Interviewer: The target is a bacterial PilZ domain-containing protein, with this sequence: MMDSGAGNSAGSDRKGKADRQFHRDYVVLRAIMSINEETPVSCGLMDISVGGAKCKMDFGEPKEKDKILLFVEAIGFRGKGSVIRTYYTPTGLEVAIKFDELQKDIPGKMLQYKIRSHESKLWKKQRR

The starting minibinder is: SEEEFDRTFQRLAREGLRVAKDPGLSRDEKEAKFEEILEGAGDNYEMASLVAFFMFSYLDFLD

A model of the two together, with the target as the first chain:
Amino acid sequence: MMDSGAGNSAGSDRKGKADRQFHRDYVVLRAIMSINEETPVSCGLMDISVGGAKCKMDFGEPKEKDKILLFVEAIGFRGKGSVIRTYYTPTGLEVAIKFDELQKDIPGKMLQYKIRSHESKLWKKQRR
Amino acid sequence: SEEEFDRTFQRLAREGLRVAKDPGLSRDEKEAKFEEILEGAGDNYEMASLVAFFMFSYLDFLD
């Protein structure tokens, strides 16, 4: 649905404007990130899978190899991982996190969240 | 405002992190102190819920 063919090919299309608006929706959930065991910061969850997550940072500046504790209250998620990639975009910093262990509960947690929140808009759209 | 929310969250979360990492406290003592920290959220139930989720989840990571 979200990443059809060459739709995500060009341009910094993580934010969905122009081309991104027409090819991809995305859901942002509030997340909490502790970077290297420091006081956590609030951030936006852009995507989550059994192997990792992608976050939009409002505060803090995670770097490659940083150790991450990620918390997403809306789906009851907590997990350990590390930063494997960072992207500076026109609207801010995005980071990709690889979890230390596969988070097999993620599909079920996301399904339950969608059921509880079907009246709220949700992007509802973009999944990876 | 979101700035006030984040400032309050970080203040309470910092207190919770300090408690969670204190090797001189038992789990029960840490949880009791977490309840005291949550009083700092006042009537902001969304703040209390988020801080609690962080503190108790972080404590579980230490176990």

Designer: All structures and binding outcomes here are computed predictions, and none has been measured.

Interviewer: Take S49K/D60E. The binder's S49 hydrogen-bonds to the target's E73, and its D60 forms a salt bridge with the target's R78. What do you predict for target engagement?

Designer: Probably no change, so the starting design remains the running best. K49 and E60 rest against the same partners without those polar bonds. A new hydrogen bond from the binder's S57 to R78 may compensate.

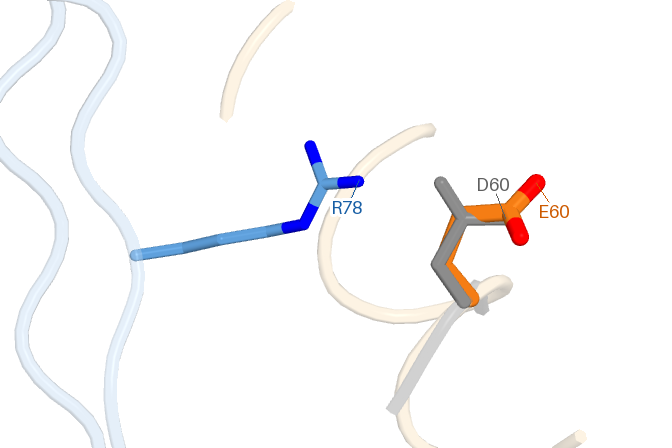
D60E beside the target's R78, with the old side chain gray, the new one orange and target residues blue. Only one of the repeated predictions is pictured each time, with dashes for its possible hydrogen bonds; the text counts only contacts that most of the models share.

Interviewer: What's the binding verdict on S49K alone, replacing that hydrogen-bonding serine in helix 3?

Designer: Indifferent: no real predicted change, and we retain serine. Lysine touches the target's E73 but forms no salt bridge, so opposite charges being neighbors seems insufficient.

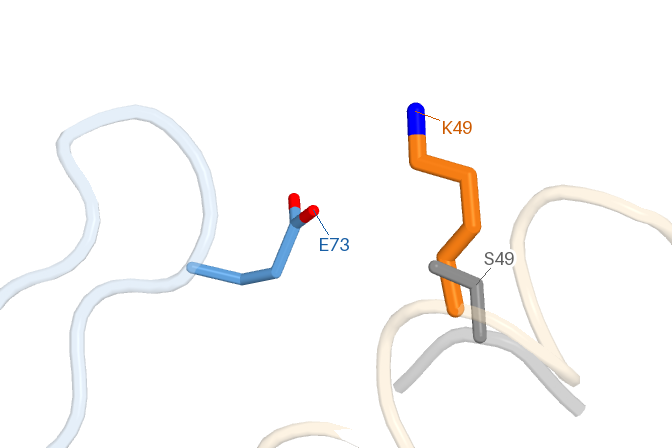
S49K beside the target's E73.

Interviewer: In helix 1, D6 forms a salt bridge with the target's R30 and touches F59. Does D6H improve or worsen binding?

Designer: It greatly improves predicted binding and becomes the running best. H6 lies against the target's V41 and F59, while the binder's Q10 gains contact with T39 and a hydrogen bond to the backbone of P40. An uncharged side chain may suit this partly nonpolar spot better, even at the cost of a salt bridge.

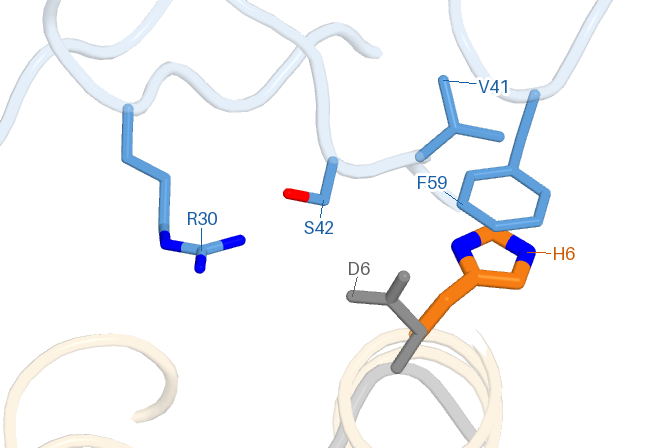
D6H with the target's R30, V41, S42 and F59.

Interviewer: F54, in helix 3, sits against the target's I32, P40 and F71. Would you keep F54R or drop it?

Designer: Drop it; predicted binding suffers badly. The mutant has no reliable placement on the target, so its contacts are unknown. Burying a charge among three hydrophobic residues is presumably costly.

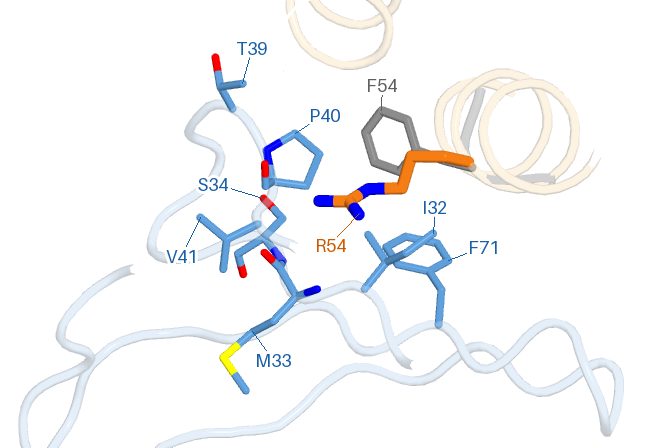
F54R laid onto the earlier design's pose, with the target's I32, M33, S34, T39, P40, V41 and F71.

Interviewer: H6 touches the target's V41 and F59. What consequence do you expect from H6Y?

Designer: Probably much weaker engagement, so histidine stays. Tyrosine keeps both contacts and adds S42, but the binder's Q10 loses T39 and its F54 loses I32. The larger ring may nudge the binder out of position.

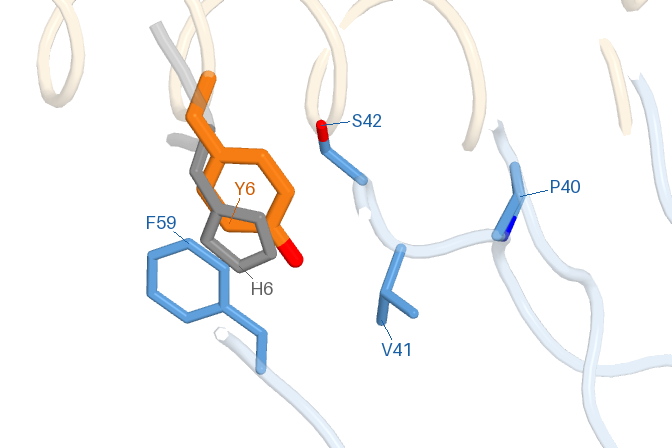
H6Y with the target's P40, V41, S42 and F59.

Interviewer: Near the end of helix 3, F61 contacts the target's L69, F71, R78, G79 and K80. What's the verdict on F61Q?

Designer: Unfavorable: weaker predicted binding, and we discard it. Glutamine still reaches L69 and R78 and hydrogen-bonds to K80, but loses F71 and G79. The binder's D60 also loses its salt bridge. One hydrogen bond apparently cannot replace a ring's broad coverage of these strands.

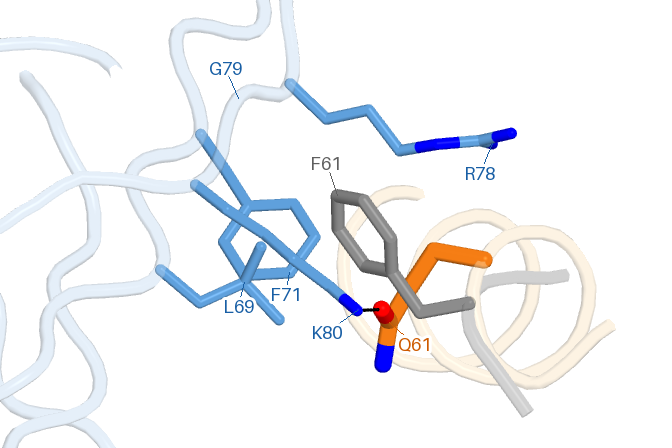
F61Q with the target's L69, F71, R78, G79 and K80.

Interviewer: S49 bonds to the target's E73, and F53 lies across F71, V72, E73 and G76. Can you tell me which way S49E/F53M moves binding?

Designer: It sharply worsens predicted binding, so neither mutation stays. E49 puts a negative charge near E73, and M53 no longer reaches G76. Repulsion and reduced packing are both plausible causes, but this mutant cannot separate them.

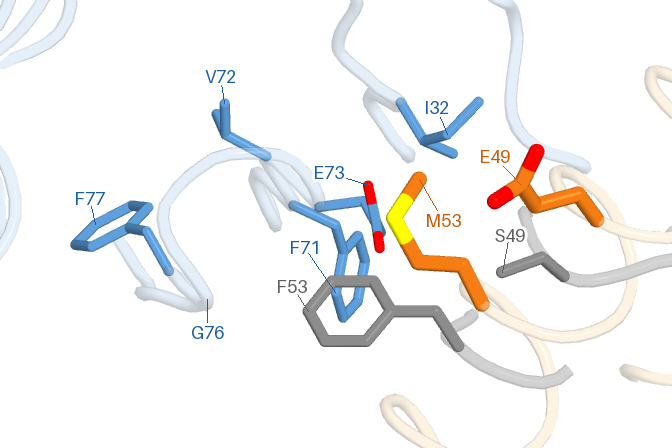
S49E/F53M with the target's I32, F71, V72, E73, G76 and F77.

Interviewer: F5 touches the target's R30, and L50 touches R30, I32 and E73. Would you keep F5W/L50F?

Designer: Keep it; predicted binding improves, making this the running best. Both residues retain their partners. The binder's H6 gains a hydrogen bond to the backbone of the target's S42, and its F53 reaches F77, though F54 loses I32. Larger aromatics may fill the space around R30 better, but neither mutation can take the credit alone.

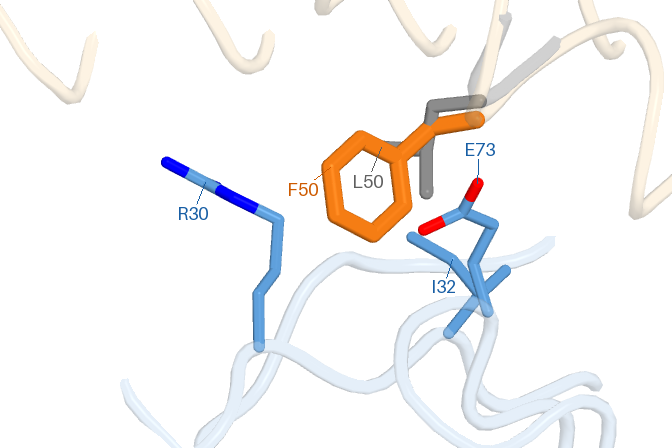
L50F with the target's R30, I32 and E73.

Interviewer: H6 now touches the target's V41, S42 and F59 and makes that backbone bond. What do you predict for H6N?

Designer: Probably stronger engagement, and it becomes the running best. Asparagine lets go of V41 but keeps the rest, and the binder's W5 now reaches the target's I32. Considering aspartate, histidine and tyrosine too, I infer that this position prefers a compact, uncharged hydrogen-bonding group.

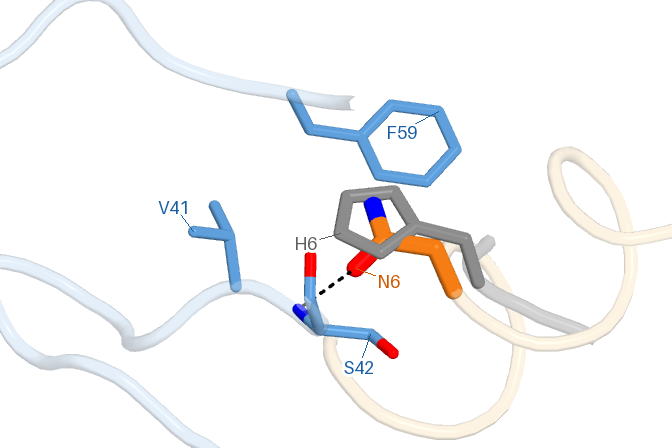
H6N with the target's V41, S42 and F59.

Interviewer: In helix 3, S57 touches the target's F71 and hydrogen-bonds to R78. What's the verdict on S57V?

Designer: Unfavorable: far weaker predicted binding, with no trustworthy pose, so serine stays. Valine lacks the hydroxyl, and its branched side chain may crowd a tight spot.

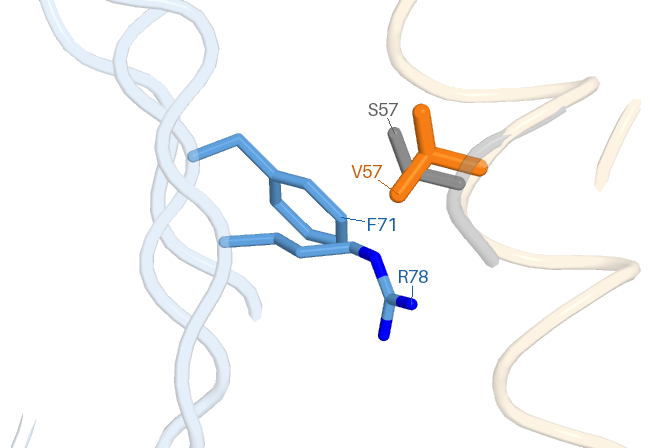
S57V with the target's F71 and R78.

Interviewer: In helix 1, Q10 and R14 both touch the target's loop residue T39, and Q10 bonds to the backbone of P40. Does Q10S/R14L improve or worsen binding?

Designer: It worsens it greatly in the prediction, and we discard it. S10 keeps the backbone bond but loses T39, which L14 only grazes. The binder's W5 also loses I32. The shorter pair may hold the loop poorly, though this doesn't apportion the blame.

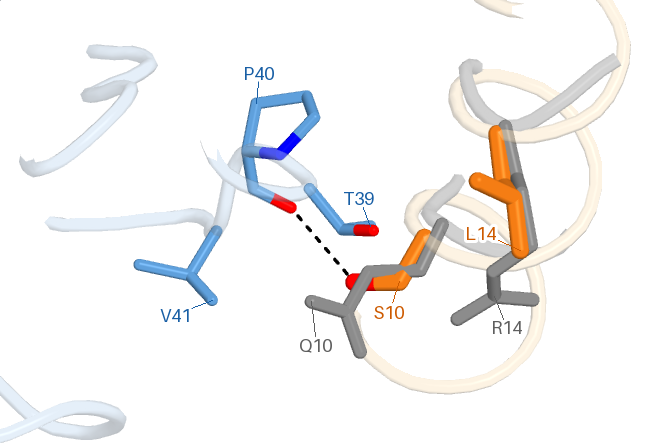
Q10S/R14L with the target's T39, P40 and V41.

Interviewer: F9 rests on the target's I32 and P40. Keep F9A or drop it?

Designer: Drop it; predicted binding falls steeply. Alanine makes no lasting target contact, and the binder's E2 loses its salt bridge with R30. The binder's N6 and Q10 gain hydrogen bonds to S42, but these apparently cannot replace a hydrophobic anchor for helix 1.

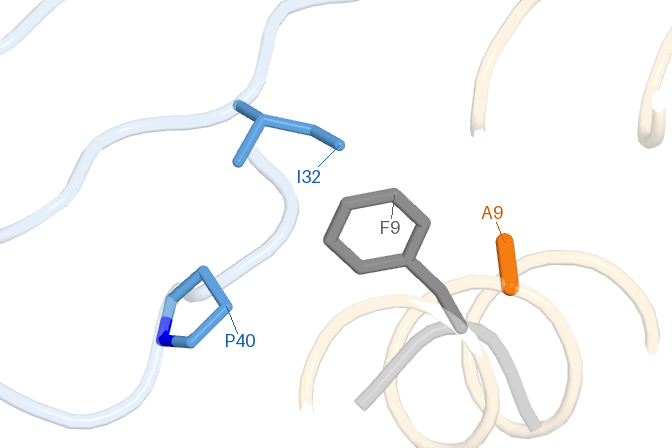
F9A with the target's I32 and P40.

Interviewer: E2 forms a salt bridge with the target's R30, hydrogen-bonds to S42 and touches F59, while sitting near negatively charged D58. What do you expect from E2A?

Designer: Probably much weaker engagement, so glutamate stays. Alanine retains only the F59 contact. The two polar bonds seem worth more than any relief from repulsion by D58.

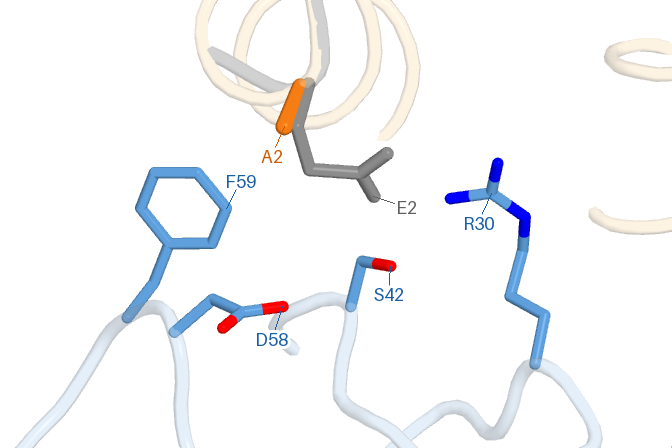
E2A with the target's R30, S42, D58 and F59.

Interviewer: F61 spans the target's L69, F71, R78, G79 and K80. What's the verdict on F61E?

Designer: Unfavorable: far weaker predicted binding, and we retain phenylalanine. Glutamate forms a salt bridge with R78 but abandons the other partners, and the binder's Y58 loses L69. As with glutamine, the site appears to need nonpolar coverage despite its positive charges.

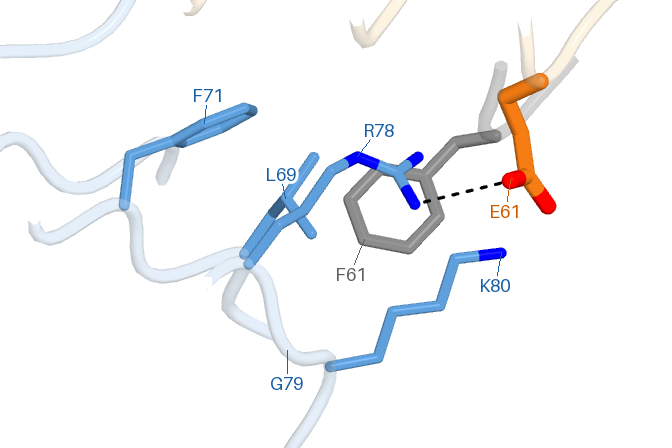
F61E with the target's L69, F71, R78, G79 and K80.

Interviewer: Does Q10S alone help or hurt, given glutamine's contact with the target's T39 and bond to the backbone of P40?

Designer: It is predicted to hurt binding severely, so glutamine stays. Serine again preserves the hydrogen bond and loses T39. This mutation alone suffices for a large loss, suggesting that glutamine's reach matters.

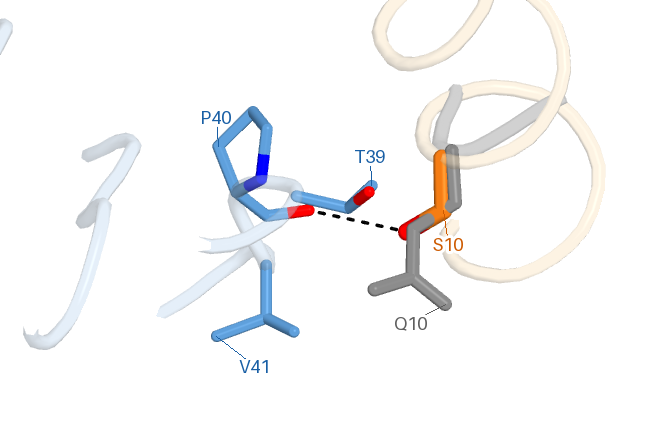
Q10S with the target's T39, P40 and V41.

Interviewer: And would you keep R14L alone, replacing the arginine against the target's T39?

Designer: Drop it; predicted binding suffers, though less than with Q10S. Leucine still touches T39, so the contacts don't explain the loss.

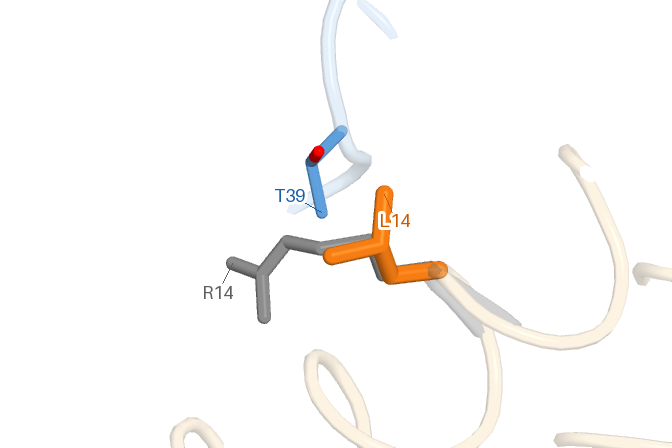
R14L beside the target's T39.

Interviewer: E2 bonds to the target's R30 and S42, and Q10 holds T39 and P40. What do you predict for E2Q/Q10L?

Designer: Probably far weaker engagement, with no dependable pose, so the running best stands. Q2 lacks the charge for a salt bridge, and L10 has no hydrogen-bonding side chain. Either or both could be responsible.

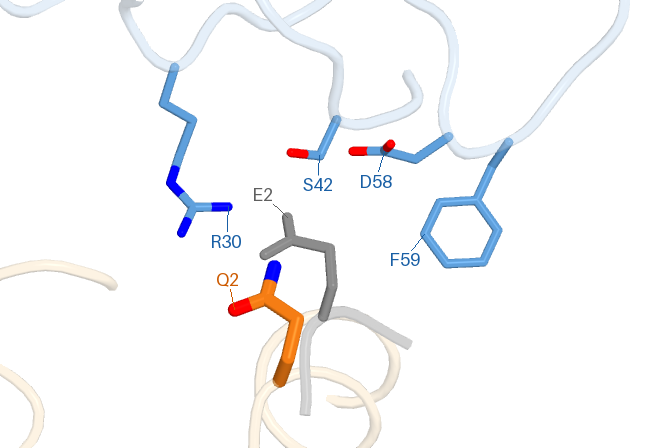
E2Q with the target's R30, S42, D58 and F59.

Interviewer: What's the verdict on E2T, replacing the glutamate that links the target's R30 and S42?

Designer: Unfavorable: weaker predicted binding, so we discard it. Threonine rests against the target's D58 and F59 but makes neither polar bond. That extra packing may explain why it costs less than alanine.

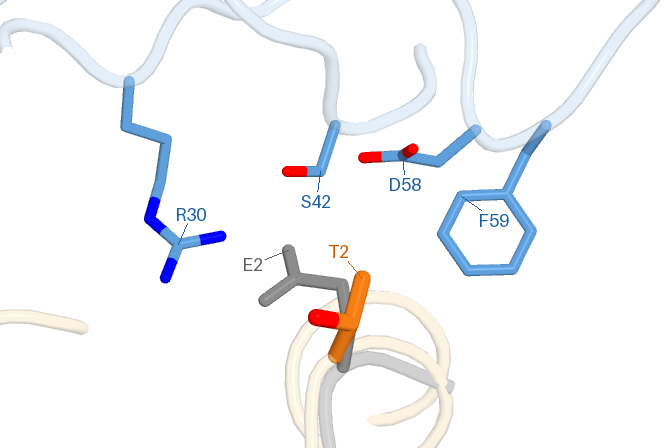
E2T with the target's R30, S42, D58 and F59.

Interviewer: Which design is best overall?

Designer: The one carrying F5W/D6N/L50F, with a confidently modelled interface and far better predicted binding than the start: SEEEWNRTFQRLAREGLRVAKDPGLSRDEKEAKFEEILEGAGDNYEMASFVAFFMFSYLDFLD

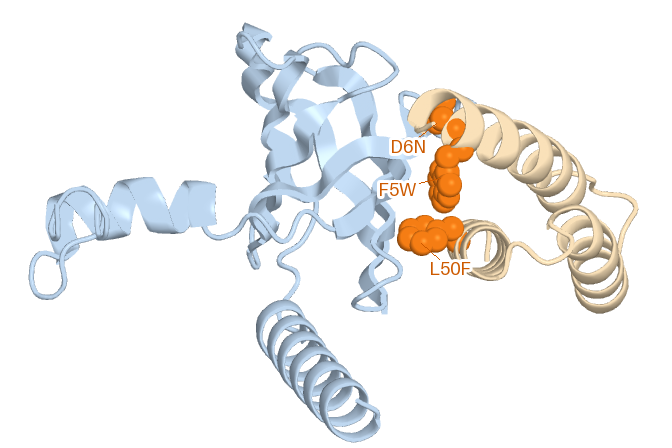
The final complex, with the target pale blue, the binder pale orange and side chains that differ from the start as orange spheres.

Interviewer: What does this target want from a binder?

Designer: The predictions favor aromatic coverage from helices 1 and 3. The binder's F9 and F54 cover the target's patch of I32, P40 and F71, and its F61 covers the strands around L69 and R78. W5 and F50 are favored as a pair beside the target's R30. F53 also packs broadly, though its contribution is not isolated.

Around that core, they favor well-fitted polar side chains on the binder: glutamate at 2 for the target's R30 and S42, compact, neutral asparagine at 6 for the backbone of S42, glutamine at 10 and arginine at 14 for the T39 loop, and small serine at 57 for R78. Position 49 tolerates lysine, and 60 tolerates glutamate alongside it.

The predictions argue against charge at 54, polar replacements at 61, tyrosine at 6, valine at 57 and shorter side chains at 2, 9, 10 or 14. A new salt bridge or hydrogen bond is not expected to repay the loss of a well-seated aromatic ring.